# Reading the interface of a nanobody designed against an HPF/RaiA protein

Target, an HPF/RaiA family ribosome-associated protein from an unclassified Acidovorax: MEIHINMGNGMDNRESLERWADAEIRKNLSRFNEGVRRVEVHLSDVNHDRGGADDKRCVIEALVPQHAPVVATHNAPTVDEAFRGAEAKLQRALDSALGKLKDQRDRTSIRTQPELLQP

Starting nanobody (VHH): QVQLVETGGGLVQPGGSLRLSCAASGFIEGLLWIGWARQVPGKGLEWVSYILIDGVIRYQDSVKGRFTISRDNAKSTVYLQMNSLKPEDTAVYYCATLYEDVRPGRRILSWGQGTQVTVSS

A model of the two together, with the target as the first chain:
Amino acid sequence: MEIHINMGNGMDNRESLERWADAEIRKNLSRFNEGVRRVEVHLSDVNHDRGGADDKRCVIEALVPQHAPVVATHNAPTVDEAFRGAEAKLQRALDSALGKLKDQRDRTSIRTQPELLQP
Amino acid sequence: QVQLVETGGGLVQPGGSLRLSCAASGFIEGLLWIGWARQVPGKGLEWVSYILIDGVIRYQDSVKGRFTISRDNAKSTVYLQMNSLKPEDTAVYYCATLYEDVRPGRRILSWGQGTQVTVSS
Repeated sequence: MEIHINMGNGMDNRESLERWADAEIRKNLSRFNEGVRRVEVHLSDVNHDRGGADDKRCVIEALVPQHAPVVATHNAPTVDEAFRGAEAKLQRALDSALGKLKDQRDRTSIRTQPELLQP
Repeated sequence: QVQLVETGGGLVQPGGSLRLSCAASGFIEGLLWIGWARQVPGKGLEWVSYILIDGVIRYQDSVKGRFTISRDNAKSTVYLQMNSLKPEDTAVYYCATLYEDVRPGRRILSWGQGTQVTVSS
């Protein structure tokens, strides 16, 4: 699993935040190492002109072979909360994605997999 | 409930160009990404290119430098400009979008009906 951390404009303490986010991904997403090729994290400060409510955004993109791109996002007042919210959503989405792929490989059911790449 | 309509497919010679269009029904609230996948004969479905909610663009390696995805927010339309087309690009091209429903945590993947692209001499 490759891990890329990207900090957008307006982010302070970029190097320490990058190291923290990398460590969190390696710790919390390690169980997905065989199913996920790459994870990209984007942290940014958005909507700042209206008084700061939920102005940190985390977007996490996970590339899963044979699956549509898995993306999760969360906005929060702090970088830590935005990241943790997005990571929790991503874990649930990855569990669903990899579970569907395993079911398809087991050849035991009719395909009803809306997030698999099929029309 | 998002509806997607693709246009712009057709028959083209190797080295030629096509521009695919995907019209989305109105504003997509909760958008996570919008883009293109293709059904290649004998290989199944594969993603091609997409635009993330934050504007970041991704391409499959085999199309980098030849295809360009773009978005016109005023028209709720996503485009795929395909240049230097090869026979292996022959596929049914689908517009697709992933978005969160109004209920938090519920994710919806919507597909268009597809448009055929054939690259042949």

The site centers on the target's β-strands, where hydrophobic Val59 and Val71 lie among Glu40, His42 and Glu61. It extends to the Pro69 loop, a helix and the C-terminal tail. Numbering is sequential along each chain, with no antibody scheme applied. Every structure and binding outcome here is computed, and none is measured.

## L109I

In the binder's CDR3, Leu109 rests against target Glu115. When introduced into the starting design, L109I is predicted to impair binding. No reliable pose emerges to explain why, and the starting sequence remains the working design.

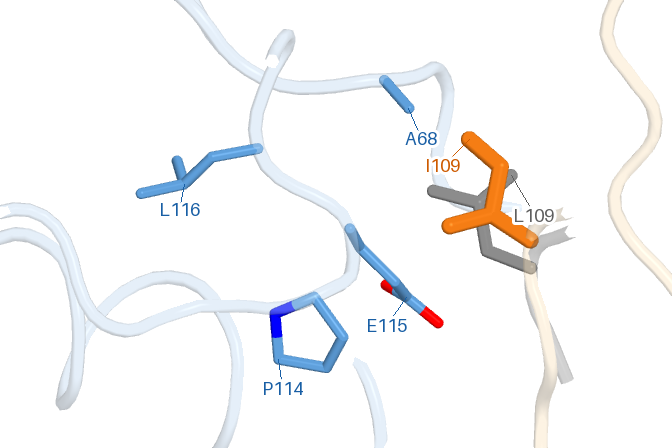
L109I near target Ala68 and Glu115, with the old side chain gray, the new one orange and target residues blue. Only one of the repeated predictions is pictured each time, with dashes for its possible hydrogen bonds; a bond that most other predictions lack is treated as absent in the text.

## D54Q/L98M

CDR2 Asp54 contacts target Val59, while CDR3 Leu98 grazes target Pro69, Val71 and Glu115. Once D54Q/L98M is introduced, the nanobody is predicted to bind more tightly, and this becomes the working design.

Gln54 keeps the Val59 contact and hydrogen-bonds to target His42, while Met98 makes only glancing contacts. A longer, neutral side chain plausibly suits the spot beside a valine better than a carboxylate does, though this variant cannot separate the two substitutions.

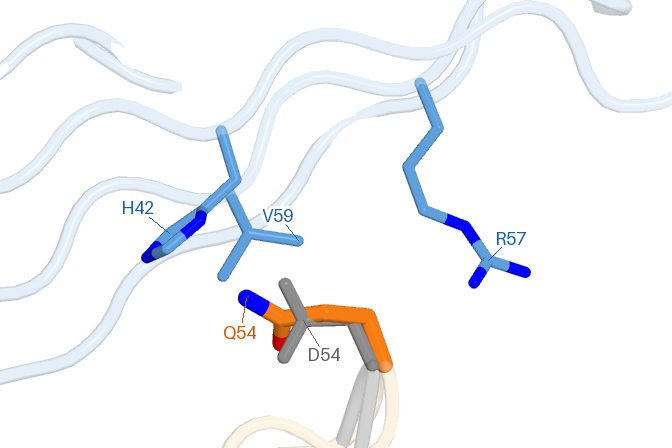
D54Q beside target His42, Arg57 and Val59.

## I53F/Q54I

CDR2 Ile53 touches target Val59, and Gln54 engages target His42 and Val59. With I53F/Q54I engineered in, the target is expected to find the binder a tighter partner, so both are carried forward.

Phe53 spans target Arg57, Val59 and Thr73, and Ile54 keeps both neighbors without the hydrogen bond. Broader nonpolar coverage around Val59 probably outweighs that loss.

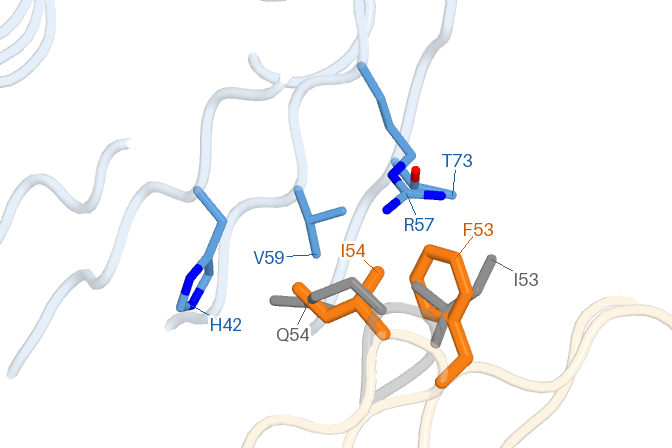
I53F/Q54I with target His42, Arg57, Val59 and Thr73.

## R107W

CDR3 Arg107 hydrogen-bonds to the target's Val71 backbone and touches its Ala93. The modeled interaction benefits from R107W, which joins the working design.

Trp107 lies against target Arg92, Ala93 and Pro119. The pose shifts, letting binder Arg58 hydrogen-bond to target His42 and binder Met98 settle on target Val70 and Val71. The gain could come from the new packing or from removing a positive charge near target Arg92.

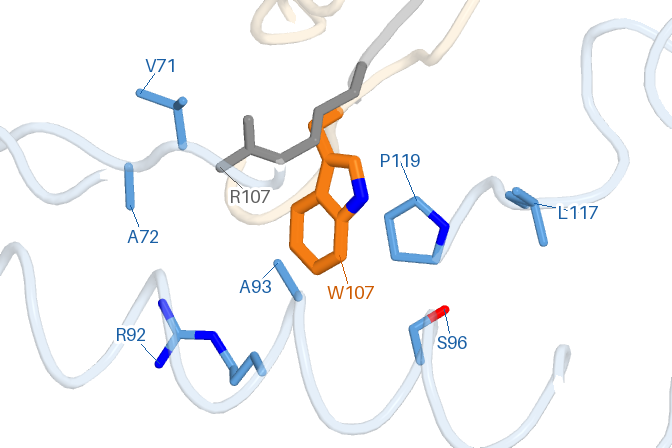
R107W among target Val71, Arg92, Ala93 and Pro119.

## L109K

Binder Leu109 now sits on target Ala68. After L109K, the interface is predicted to be far less stable, so leucine stays.

Lys109 touches target Pro119 instead, and in the shifted pose binder Met98 loses target Val70 and Val71. A charge may fit poorly beside Ala68, disturbing the rest of CDR3.

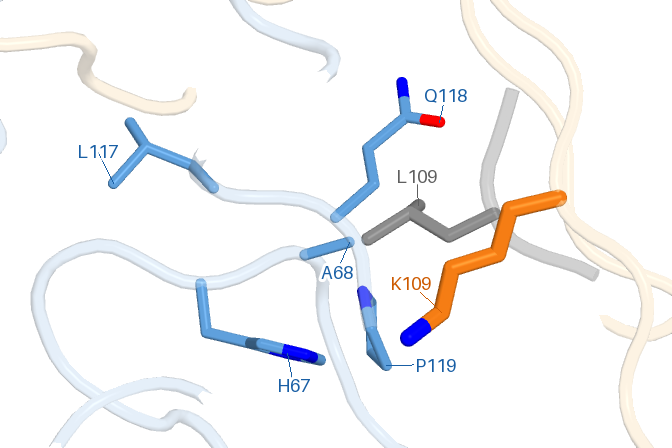
L109K near target His67, Ala68 and Pro119.

## W107P/L109I

Binder Trp107 contacts target Arg92, Ala93 and Pro119, and Leu109 contacts target Ala68. Introducing W107P/L109I has essentially no effect on predicted binding, and the working design stands.

Pro107 makes no lasting contact, and Ile109 only brushes target His67 and Ala68. Tryptophan's packing thus looks dispensable, suggesting that R107W helps partly by removing arginine. The cost of L109I also seems to depend on context.

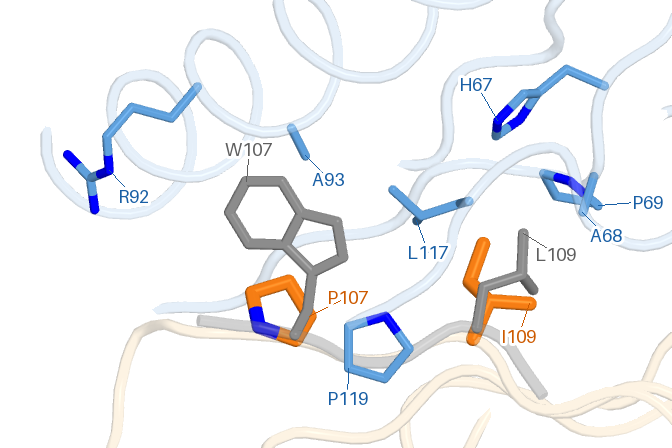
W107P/L109I with target Ala68, Arg92, Ala93 and Pro119.

## L52T/L109F

CDR2 Leu52 bridges target Glu61 and Val71, while Leu109 meets target Ala68. Once L52T/L109F is introduced, the nanobody becomes a much weaker predicted binder, and neither substitution is kept.

Thr52 loses Val71, and Phe109 adds target His67. The pose moves, breaking a salt bridge between binder Glu100 and target Lys89. Threonine may be too short and polar here, but either substitution could be responsible.

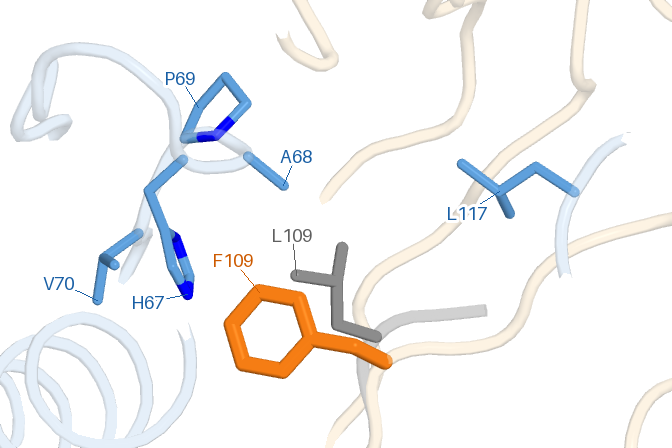
L109F beside target His67, Ala68 and Pro69.

## I108W/L109Y

CDR3 Ile108 has no consistent target contact, and Leu109 rests on target Ala68. If I108W/L109Y is engineered in, the target is expected to find a roughly unchanged partner, so the pair is not adopted.

Trp108 also finds no steady contact, while Tyr109 reaches target His67, Ala68 and Glu115. The binder's framework gains hydrogen bonds to the target's tail, but its Arg58 loses the one to target His42. Gains and losses may cancel.

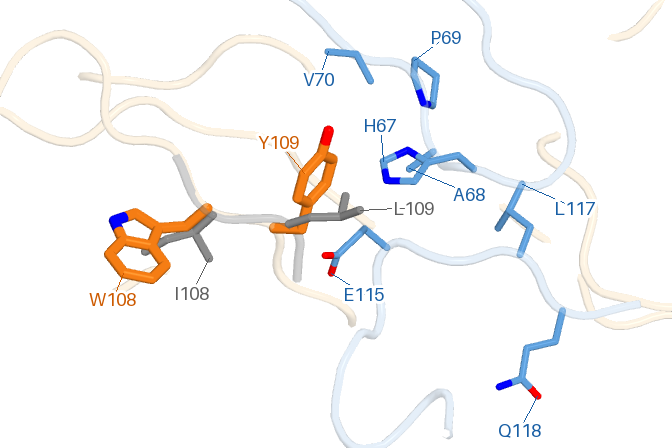
I108W/L109Y near target His67, Ala68 and Glu115.

## E100L

CDR3 Glu100 forms a salt bridge with Lys89 on the target's helix. The computed interaction suffers with E100L, so glutamate stays.

Leu100 makes no stable contact, and other contacts hold, making the lost charge pair the likely cause.

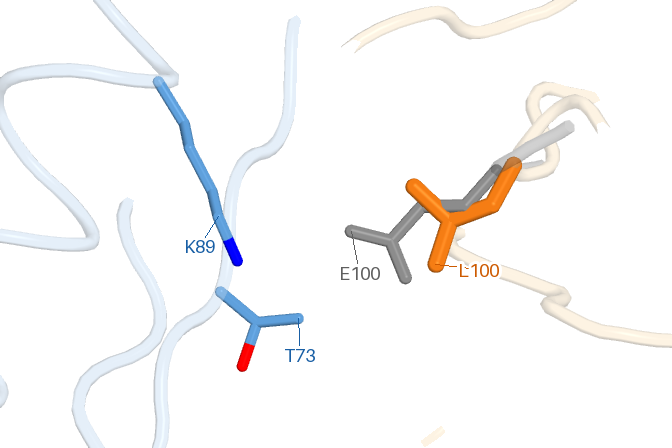
E100L with target Thr73 and Lys89.

## I54W/R106W

Binder Ile54 covers target His42 and Val59, whereas CDR3 Arg106 has no regular partner. The modeled interface after I54W/R106W is less stable, and the variant is dropped.

Trp54 keeps the same neighbors, and Trp106 skims target Arg92. Binder Val56 and Arg58 lose their packing against target His42 and Glu40, respectively. Crowding at position 54 is plausible, though R106W may contribute.

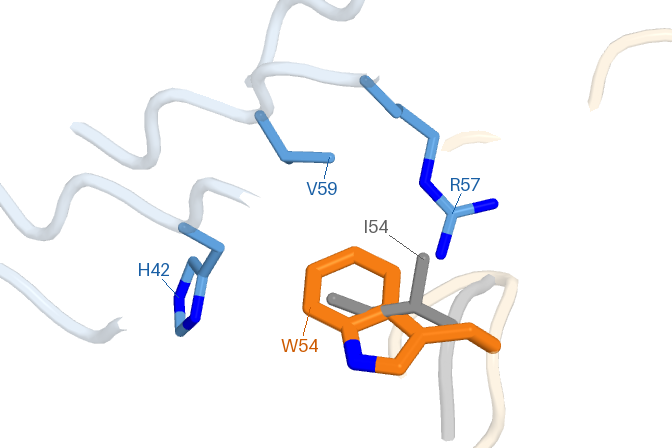
I54W against target His42, Arg57 and Val59.

## F53V/I54D

Binder Phe53 and Ile54 together cover target His42, Arg57, Val59 and Thr73. When introduced, F53V/I54D is predicted to impair binding severely, so both residues stay as they are.

Val53 and Asp54 touch only Val59, and the pose shifts. The pair shrinks the nonpolar cover and puts a charge beside a valine, probably a costly combination.

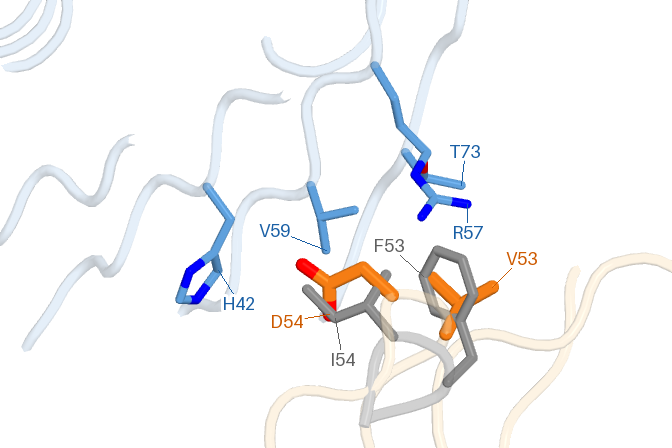
F53V/I54D with target His42, Arg57, Val59 and Thr73.

## W33F/I54Y

CDR1 Trp33 lies across target Ala68, Pro69 and Val71 and hydrogen-bonds to the Pro69 backbone. Binder Ile54 contacts target His42 and Val59. With W33F/I54Y, the nanobody is expected to become a far weaker binder, and the variant is set aside.

Phe33, lacking the indole NH, retains only packing against Pro69. Tyr54 keeps its position's neighbors, but binder Val56 and Arg58 lose the same packing as with Trp54. That again suggests crowding, although both substitutions may matter.

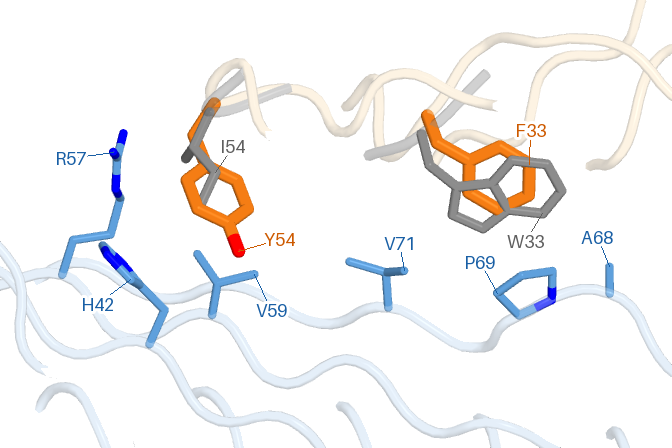
W33F/I54Y among target His42, Val59, Pro69 and Val71.

## L32Y/M98W

CDR1 Leu32 touches target Val71, and binder Met98 touches target Val70 and Val71. Given L32Y/M98W, the target is predicted to find the binder a far looser partner, so neither is kept.

Tyr32 adds target Ala72 and Thr73, and Trp98 hydrogen-bonds to the Val71 backbone. However, binder Tyr50 leaves target Leu63, and binder Arg58 loses its bond to target His42. The larger rings seem to gain local contacts by displacing CDR2.

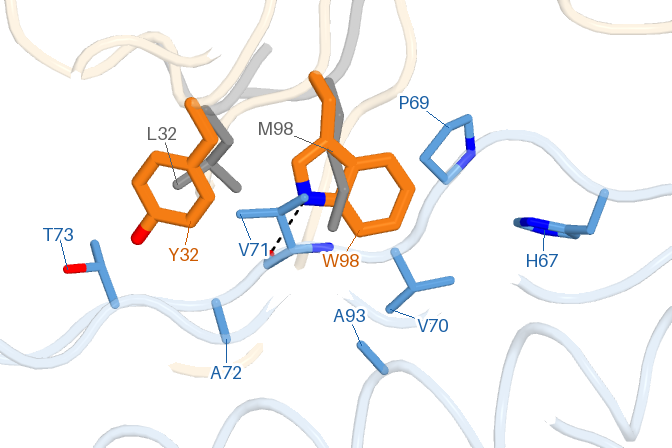
L32Y/M98W along target Val70, Val71, Ala72 and Thr73.

## W33Y/L52N

Binder Trp33 holds the target's Pro69 loop, Leu52 touches target Glu61, and both meet target Val71. After W33Y/L52N, the computed interface is far less stable, and the working design is retained.

There is no dependable pose to inspect. Weakening two nonpolar contacts with Val71 is one possible explanation.

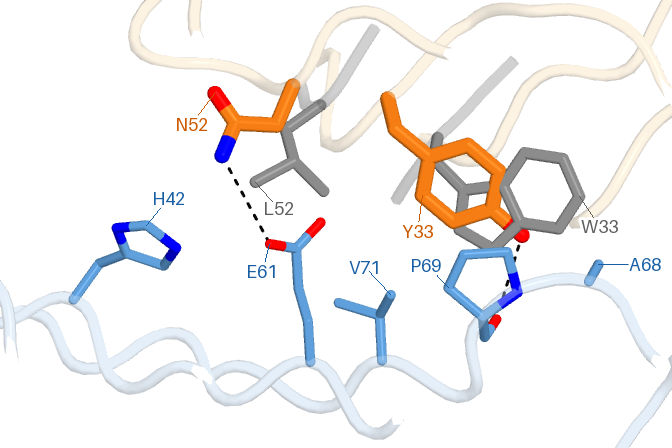
W33Y/L52N near target Glu61, Pro69 and Val71.

## M98L

Binder Met98 lies on target Val70 and Val71, and M98L restores the starting residue. The predicted interaction suffers, so methionine stays.

Leu98 keeps Val71 but misses Val70. This isolates a contribution from methionine in the working design, probably through the reach of its flexible, unbranched chain.

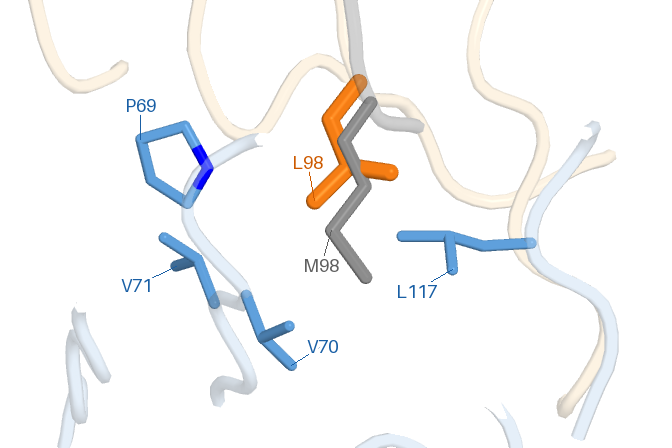
M98L beside target Pro69, Val70 and Val71.

## L52F/F53R

Binder Leu52 contacts target Glu61 and Val71, and Phe53 contacts target Arg57, Val59 and Thr73. Introducing L52F/F53R greatly impairs predicted binding, and the pair is discarded.

No trustworthy pose shows why. Phe52 might be too bulky, or Arg53 might be repelled by target Arg57.

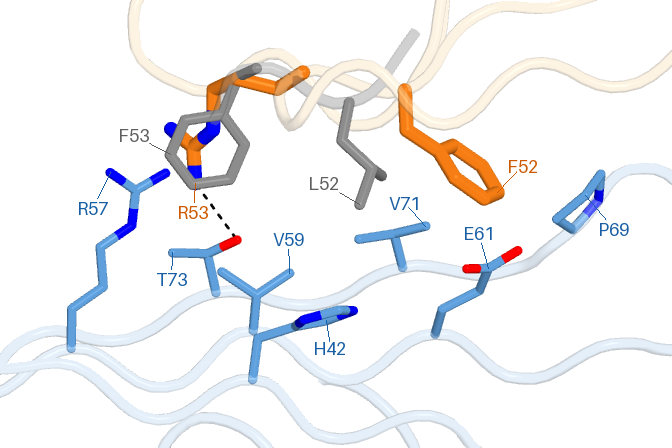
L52F/F53R with target Arg57, Val59, Glu61 and Val71.

## The resulting design and what this target wants

The best design carries I53F/D54I/L98M/R107W. It is predicted to bind far better than the start, with a confidently modeled interface.

Final sequence: QVQLVETGGGLVQPGGSLRLSCAASGFIEGLLWIGWARQVPGKGLEWVSYILFIGVIRYQDSVKGRFTISRDNAKSTVYLQMNSLKPEDTAVYYCATMYEDVRPGRWILSWGQGTQVTVSS

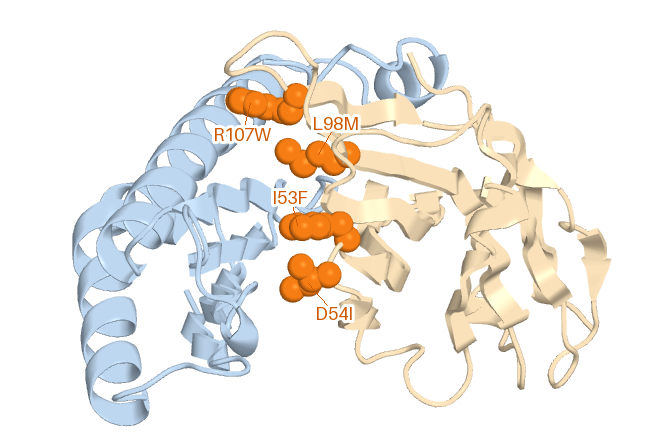
The whole final complex, with the target pale blue, the binder pale orange and side chains that differ from the start as orange spheres.

The predictions favor well-fitted nonpolar coverage of the target's strands. That means aromatic Phe53 and medium-sized Ile54 over target Val59, with Leu32, Trp33, Leu52 and flexible Met98 around target Val71.

Polar contacts frame this core. Acidic Glu100 is favored opposite target Lys89, and Trp33 bonds to the target's Pro69 backbone. Binder Arg58 pairs with target Glu40 and Glu61, and binder Tyr50 hydrogen-bonds to that same Glu61, although neither position is varied here.

At binder position 107, tryptophan is favored over arginine, with proline comparable alongside Ile109. Leucine is the safest choice at 109, where lysine is strongly disfavored. The predictions also argue against combinations that shrink the core residues, make them polar or charged, or put larger rings at binder positions 32, 52, 54 or 98. Extra local contacts are a poor guide when the rest of the interface has to move to make them.